# Design review of a minibinder against a Bacteroidaceae HMA domain protein

The target was an HMA (heavy-metal-associated) domain-containing protein from Bacteroidaceae. The binding site ran along a helix, through the loop after it and onto a strand.

Target sequence: MKRIGLLFLLAVALGSLNVSAKDMRKVIFKVQQMHCEMCEKKVKDNISFEKGLKKLDTDVKTRTVTIVYDADKTSVDKLKEGFAKFDYEAKVISDSPLKKKK

Starting binder, 94 residues: SLLKIAKRGQDRMEEVLGDPDFHEDANDRLKKFIGFLERHAKEYPEFKKFIKKLKKLLKKSEKNEKKSRKYYRKAMKVYAKAVKVVEKKEAANQ

This is the structural model for those sequences.
């Protein structure tokens, strides 16, 4: 009951701390082909219905697409594949945890 | 084609409706349907009445989260009408 019981209690406590957090992330893609409003419309049409996507913002001036997503339901690689389905290449600029969950 | 995209959205709606986490994102999902119709409202004037109905359902969903699945199902019926409008126009162009 000794030292082994203490390690077990620590493992249980650590396991229970994971339950409340959602793994929401924000990825910014450079999409060089998104150079006009019609290209932007094509991106929105083809990407908006991706599983796990929460928010989608496009900026034609910088040719960037910003996606807030649920990392339990999708991934950066799956989102890149979504662009590739309509022959657009999405290059990752950044991918980070979402700081504001409210 | 726009019909294929519209049907993909419809299939995604049905797939996600059974998700236990649905309530967390229901309003943002309704906004995506509205956005799709808004982007194409010049080409499809009938979408204007569907957008108006979807916006009312979104407001109801924002006021009562517990009924968000019911409002989402009503929104799916409105969206299905929009898909049929796209289908009829594309068939007429063939």
């Amino acid at each position: 009951m000794k030292r082994i019981g203490l390690l077990f209690l620590l493992a249980v406590a650590l396991g229970s701390l994971n339950v409340s957090a959602k793994d929401m992330r924000k990825v910014i893609f450079k999409v060089q082909q998104m150079h006009c409003e019609m290209c932007e419309k094509k991106v929105k049409d083809n990407i908006s219905f991706e599983k796990g996507l929460k928010k989608l913002d496009t900026d034609v001036k910088t040719r960037t697409v910003t996606i807030v997503y649920d990392a339990d339901k999708t991934s950066v690689d799956k989102l890149k594949e979504g662009f590739a389905k309509f022959d657009y290449e999405a290059k990752v600029i950044s991918d980070s945890p979402l700081k504001k969950k409210k | 084609s726009l019909l294929k995209i519209a049907k993909r959205g419809q299939d995604r709606m049905e797939e996600v409706l059974g998700d236990p986490d649905f309530h967390e994102d229901a309003n943002d999902r309704l906004k995506k349907f509205i956005g799709f119709l808004e982007r194409h409202a010049k080409e499809y004037p009938e979408f204007k009445k569907f957008i108006k109905k979807l916006k009312k359902l979104l407001k109801k969903s924002e006021k009562n989260e517990k009924k968000s699945r019911k409002y989402y199902r009503k929104a799916m019926k409105v969206y299905a009408k929009a898909v049929k409008v796209v289908e009829k126009k594309e068939a007429a162009n063939q």

The target's helix contributed Lys41, Lys44, Asp45, Asn46 and Ser48, its loop Phe49, Lys51 and Leu53, and its strand Lys54, Lys55 and Leu56. Lys22 and Lys73 lay in other target loops. The binder faced this site with its first two helices and the loop between them. All structures and binding effects described here were computed, not measured in a laboratory.

Each design was made from, and compared with, the working design, meaning the best one up to that point. Substitutions always refer to the binder.

## The second helix along the target's helix and loop

Phe36Val shortened a residue in the binder's second helix that had rested against target Asp45 and Phe49. Predicted binding went down sharply, and the starting design was kept. Valine still reached Phe49 but no longer touched Asp45, which suggested that it was too small to cover the surface under the phenyl ring.

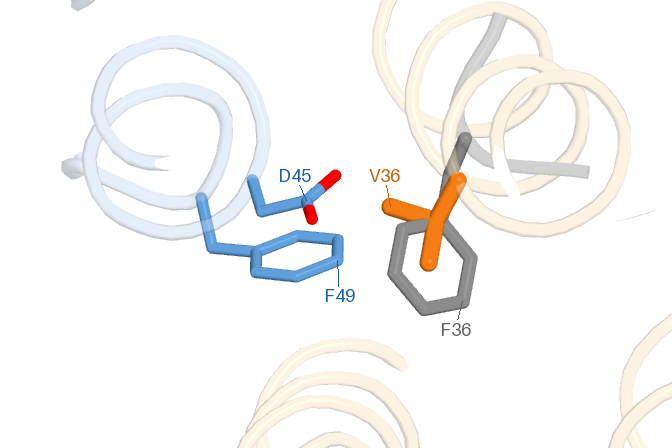
Phe36Val is shown with the old side chain in gray, the new one in orange, and target Asp45 and Phe49 in blue. Only one of the repeated predictions is pictured each time, with dashes for its possible hydrogen bonds; the text follows the consensus of the predictions, so the two can differ.

His40Asn, one turn along, replaced a histidine that lay against target Lys41 and Asp45 and hydrogen-bonded to the latter. With this substitution, binding was predicted to be better, and it entered the working design. Asparagine hydrogen-bonded to both Lys41 and Asp45, although a backbone hydrogen bond between binder Arg39 and target Lys41 was lost. An amide offers both an acceptor and a donor, which probably suited these neighboring opposite charges.

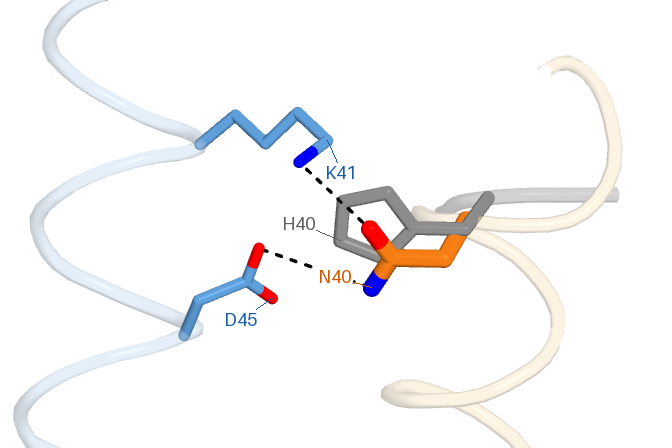
His40Asn is shown with target Lys41 and Asp45.

Arg39Met removed a second-helix arginine that leaned on target Lys41 and Lys44 and formed a salt bridge with Asp45. The short version: much worse predicted binding. Methionine touched Asp45 without pairing with its charge and lost contact with the lysines. A long nonpolar side chain may have been a poor match for such a charged patch.

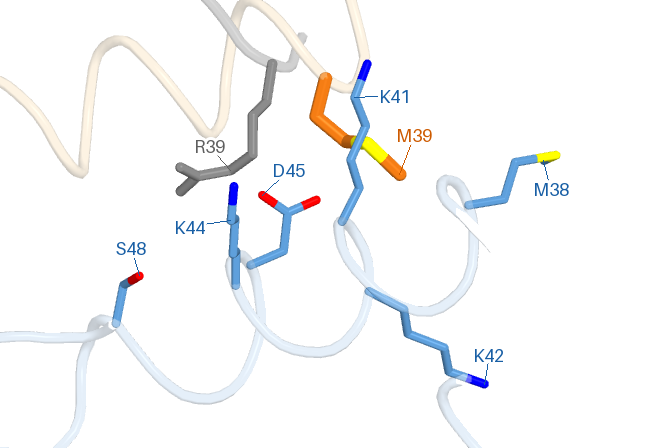
Arg39Met is shown among target residues including Lys41, Lys44 and Asp45.

Lys32Leu changed a second-helix lysine that contacted target Leu53 and hydrogen-bonded to its backbone. With leucine in place, modelled binding was stronger, and the working design now carried His40Asn + Lys32Leu. Leucine only grazed target Ser48, Phe49, Leu53, Lys54 and Leu56, while binder Arg8 gained contact with Phe49. Such light contacts did not clearly explain the gain, but removing a positive charge near the target's lysine-rich strand may have helped.

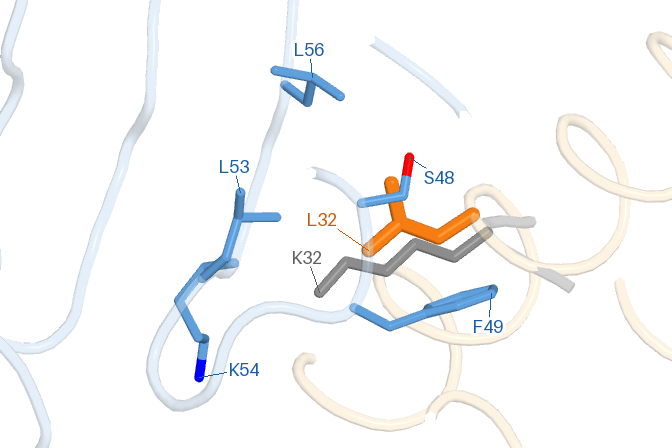
Lys32Leu is shown with target Ser48, Phe49, Leu53, Lys54 and Leu56.

## Both helices around target Phe49

Ile5Tyr + Phe33Tyr altered both helices. Ile5, in the first, had touched target Asp45 and Phe49, and Phe33, in the second, had also met Phe49. Against the working design, this variant lost heavily on predicted affinity. Tyr5 kept Asp45 but left Phe49 and hydrogen-bonded to target Asn46, while Tyr33 stayed on Phe49. The salt bridge from binder Asp21 to target Lys22 also disappeared. Packing around Phe49 may have suffered, but neither substitution was tested alone.

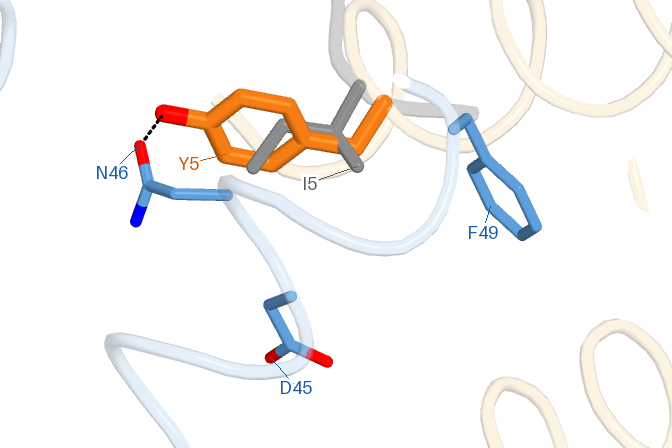
Ile5Tyr is shown with target Asp45, Asn46 and Phe49.

Gly9Val added a side chain where the first helix had only brushed target Phe49. Computed binding went down steeply. Valine made firm contact with Phe49, but binder Ile5 and Arg8 both lost theirs. The branched side chain probably took up room that the target's ring needed to settle against the helix.

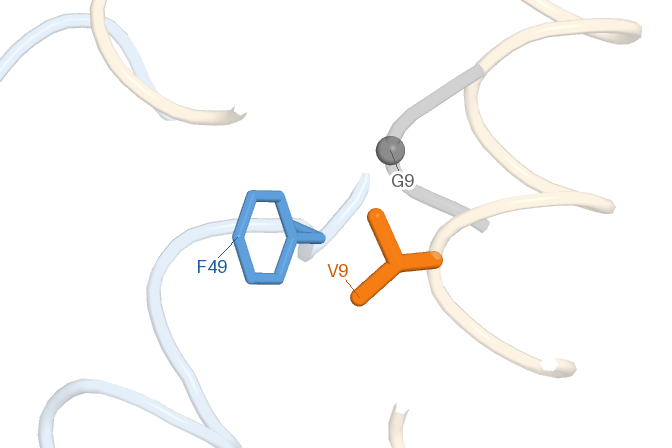
Gly9Val is shown beside target Phe49.

Asp28Trp + Phe36Trp enlarged two second-helix residues, the first lying against target Lys55 and the second against Asp45 and Phe49. With both substitutions made, binding was expected to be far poorer. Trp28 touched target Lys54 and Lys55, and Trp36 kept the partners of the phenylalanine. Either the loss of a negative charge beside the lysines or excess bulk at position 36 could have been responsible.

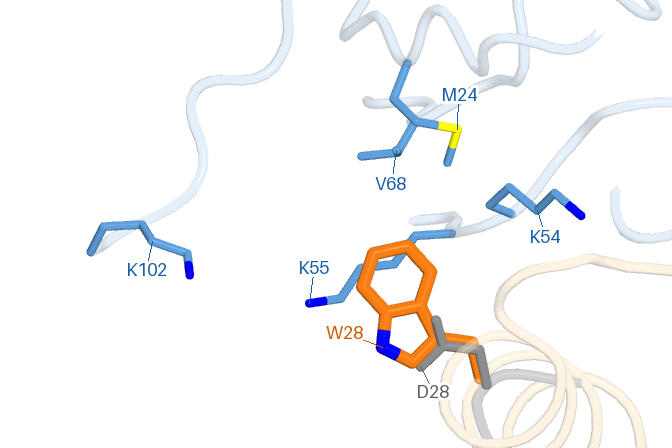
Asp28Trp is shown with target residues including Lys54 and Lys55.

Arg8Tyr + Arg39Phe exchanged two arginines for aromatic residues. Arg8, in the first helix, had rested on target Phe49, while Arg39 had contacted Lys41 and Lys44 and paired with Asp45. In short, the prediction was much worse binding. Tyr8 stayed on Phe49, and Phe39 lay against target Glu40, Lys41 and Lys44 with no salt bridge. A nonpolar ring among these charges was a plausible cause, though this design could not separate the two substitutions.

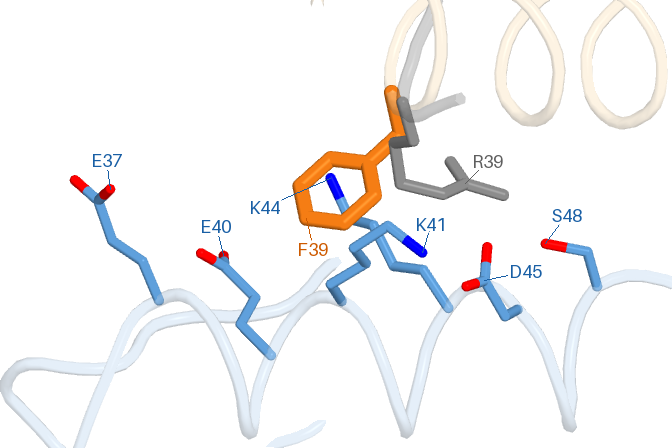
Arg39Phe is shown with target residues including Glu40, Lys41, Lys44 and Asp45.

## The second helix and the loop leading into it

Lys31Glu reversed the charge of a second-helix residue that had no lasting contact with the target. With glutamate in place, predicted binding was about the same as for the working design, and the substitution was not kept. Glu31 likewise found no steady partner, which probably explained the tolerance. A salt bridge appeared between binder Glu24 and target Lys100 without evident benefit.

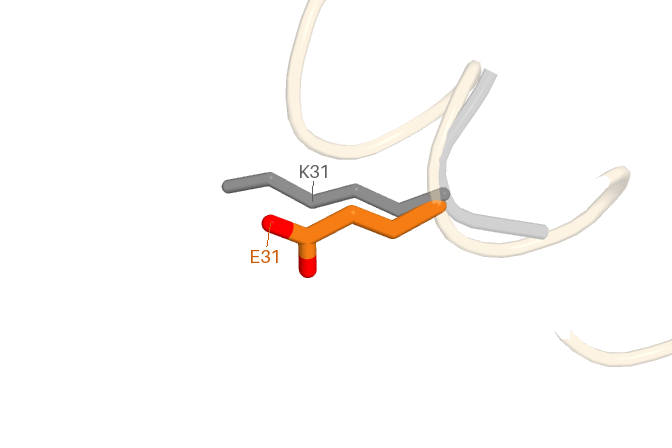
Lys31Glu is shown with no target residue near enough to be drawn.

Arg39Tyr put a phenol ring in place of the arginine that spanned target Lys41, Lys44 and Asp45. This variant lost to the working design on computed affinity by a wide margin. Tyrosine touched and hydrogen-bonded to Lys44, but the salt bridge was gone and binder Phe36 lost contact with Asp45. The hydroxyl apparently could not make up for a bulky ring that disturbed nearby packing.

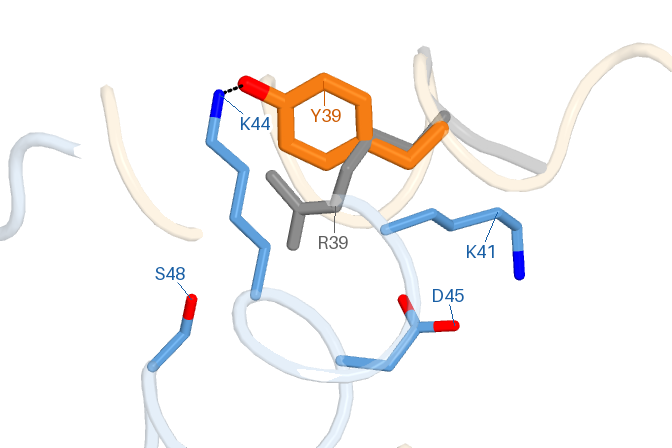
Arg39Tyr is shown with target Lys41, Lys44, Asp45 and Ser48.

Asp19Leu + Arg39Ala changed a loop aspartate that paired with target Lys73 and the arginine that paired with target Asp45. Predicted binding fell a long way. Leu19 scarcely reached Lys73, while Ala39 still touched target Lys41 and Lys44. Both positions had traded a salt bridge for a nonpolar group near charged residues, and the cost could have come from either or both.

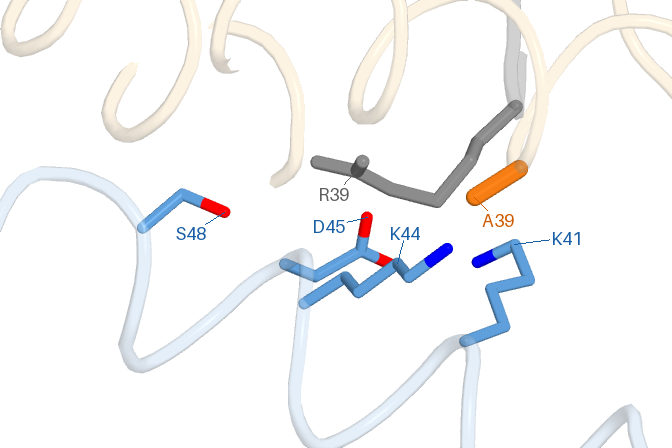
Arg39Ala is shown with target Lys41, Lys44, Asp45 and Ser48.

## Binder positions 36 and 39 over target Asp45

Phe36Lys placed a flexible, positively charged chain where the ring had covered target Asp45 and Phe49. With this substitution, binding was expected to be much poorer. The binder could not be placed reliably on the target, so no new contacts could be read. The nearby Asp45 might have offered a charge partner, but the position seemed to depend on nonpolar packing.

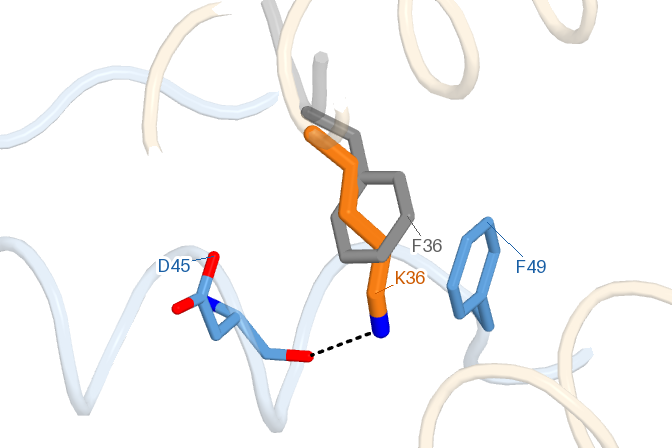
Phe36Lys is shown with target Asp45 and Phe49.

Arg39Phe, this time alone, replaced the arginine lying along target Lys41 and Lys44 and bridging to Asp45. The short version was far worse predicted binding. Phenylalanine kept the lysine contacts, but neither it nor binder Phe36 held on to Asp45, suggesting a disturbance like that seen with tyrosine. This substitution was thus enough for a large loss without Arg8Tyr, whose own effect remained unknown.

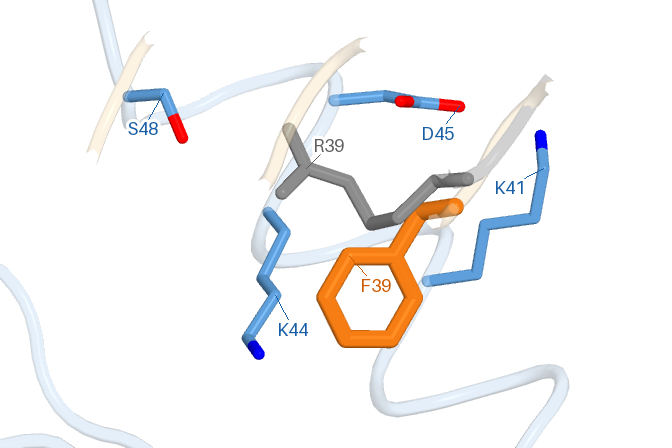
Arg39Phe is shown with target Lys41, Lys44, Asp45 and Ser48.

Phe36Arg substituted arginine for the ring on target Asp45 and Phe49. With it in place, modelled binding was far weaker than for the working design. As with lysine, no dependable bound arrangement emerged. Although arginine ends in a flat group that can stack on rings, its charge and flexibility probably made it a poor stand-in for phenylalanine.

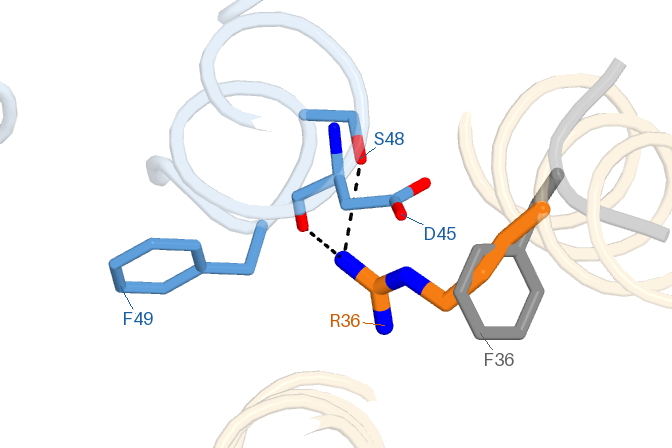
Phe36Arg is shown with target Asp45, Ser48 and Phe49.

Phe36Val was then made in the presence of Asn40 and Leu32, where Phe36 still contacted target Asp45 and Phe49. Against the working design, the variant lost on predicted affinity, plainly but less severely than it had against the starting design. Valine touched both target residues this time, so a missing partner did not explain the loss. It presumably buried less surface than the ring.

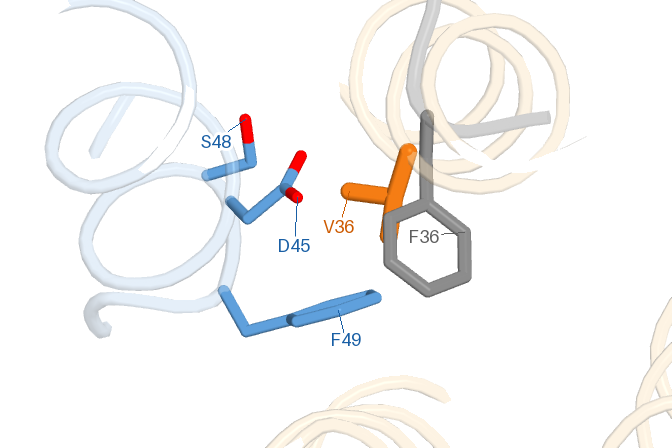
Phe36Val is shown with target Asp45, Ser48 and Phe49.

Arg39Met was also repeated, now alongside Leu32, with the arginine again starting against target Lys41, Lys44 and Asp45. Computed binding dropped sharply. Methionine retained the lysine contacts on this occasion but offered nothing polar to Asp45, again suggesting that nonpolar contact served this patch poorly.

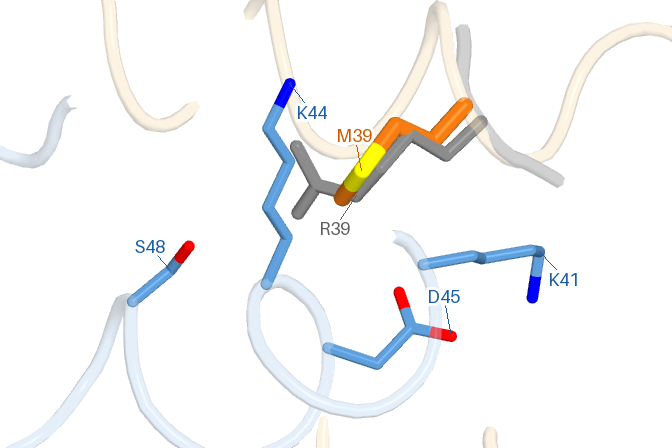
Arg39Met is shown with target Lys41, Lys44, Asp45 and Ser48.

## The second helix between the target's strand and helix

Leu32Ile swapped in an isomer for the leucine that lightly touched target Ser48, Phe49, Leu53, Lys54 and Leu56. Binding was predicted to be comparable, and leucine stayed in the working design. Isoleucine settled against Phe49, and binder Glu24 gained a salt bridge to target Lys100. The position appeared to accept either aliphatic shape.

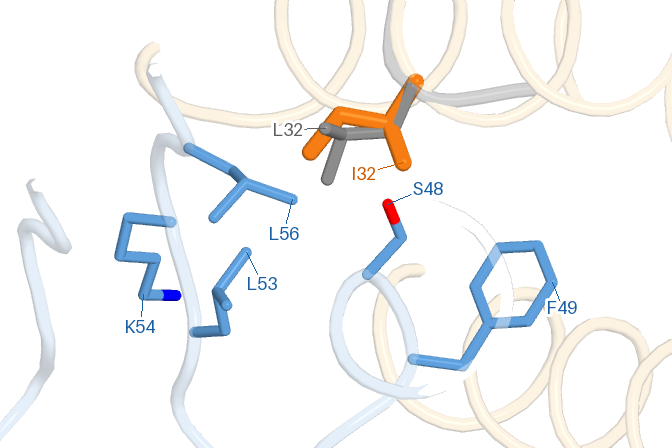
Leu32Ile is shown with target Ser48, Phe49, Leu53, Lys54 and Leu56.

Phe33Gln + Arg39Ser replaced a ring that rested on target Phe49 and the arginine that touched Lys41 and Lys44 and paired with Asp45. In short, the prediction was better binding, and both substitutions were carried forward. Gln33 kept contact with Phe49, while Ser39 only skimmed Lys41, Lys44 and Asp45. Binder Leu32 now lay against target Lys54, Lys55 and Leu56. A small polar residue may have been acceptable at the charged patch while the helix seated more closely on the strand. Neither substitution could be credited alone, but the salt bridge from position 39 was dispensable in this combination.

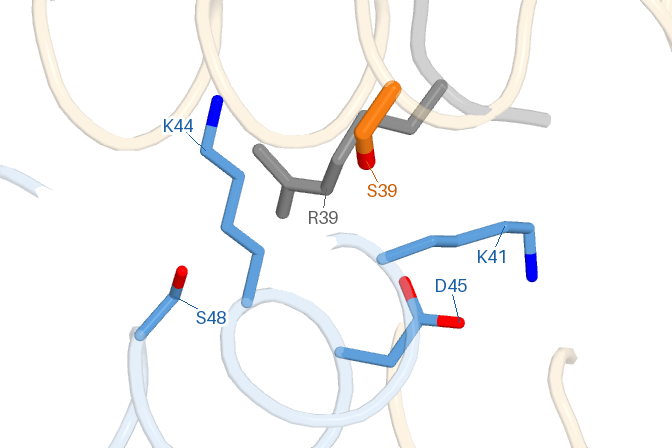
Arg39Ser is shown with target Lys41, Lys44, Asp45 and Ser48.

## The whole interface

The best design overall carried Lys32Leu + Phe33Gln + Arg39Ser + His40Asn. Its predicted binding was far better than that of the starting design, and its interface was modelled with confidence.

Final sequence: SLLKIAKRGQDRMEEVLGDPDFHEDANDRLKLQIGFLESNAKEYPEFKKFIKKLKKLLKKSEKNEKKSRKYYRKAMKVYAKAVKVVEKKEAANQ

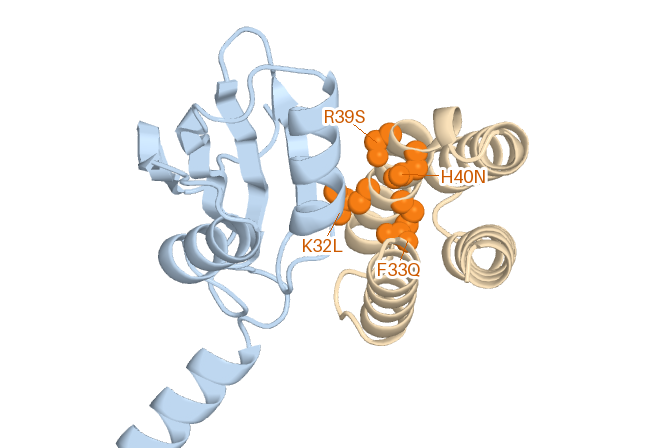
The final complex is shown with the target in pale blue, the binder in pale orange, and side chains that differ from the start as orange spheres.

The predictions favored a binder that surrounded target Phe49, here with Ile5, Arg8, Arg12, Gln33 and Phe36, with Arg12 also hydrogen-bonding to the Phe49 backbone. Phenylalanine was preferred at binder position 36 over valine, lysine and arginine, and glycine at position 9 over valine. Position 33 did not need a ring, at least alongside Ser39. The paired tyrosines at 5 and 33 and the paired tryptophans at 28 and 36 were both disfavored.

At the target's charged helix, the predictions favored asparagine at binder position 40, bonding to target Lys41 and Asp45. Position 39 did best with arginine, or with serine when accompanied by Gln33. Methionine, phenylalanine and tyrosine were the residues to avoid there, and alanine fared badly in its only test, together with Asp19Leu.

Toward the target's strand, the predictions favored leucine or isoleucine over lysine at binder position 32, while position 31 tolerated either charge. In the final model, binder Asp19, Asp25 and Asp28 formed salt bridges with the patch made by target Lys22, Lys54 and Lys55. None of these aspartates was tested alone, but the designs that replaced one were predicted to bind much worse, which tentatively favored keeping this edge of the binder acidic.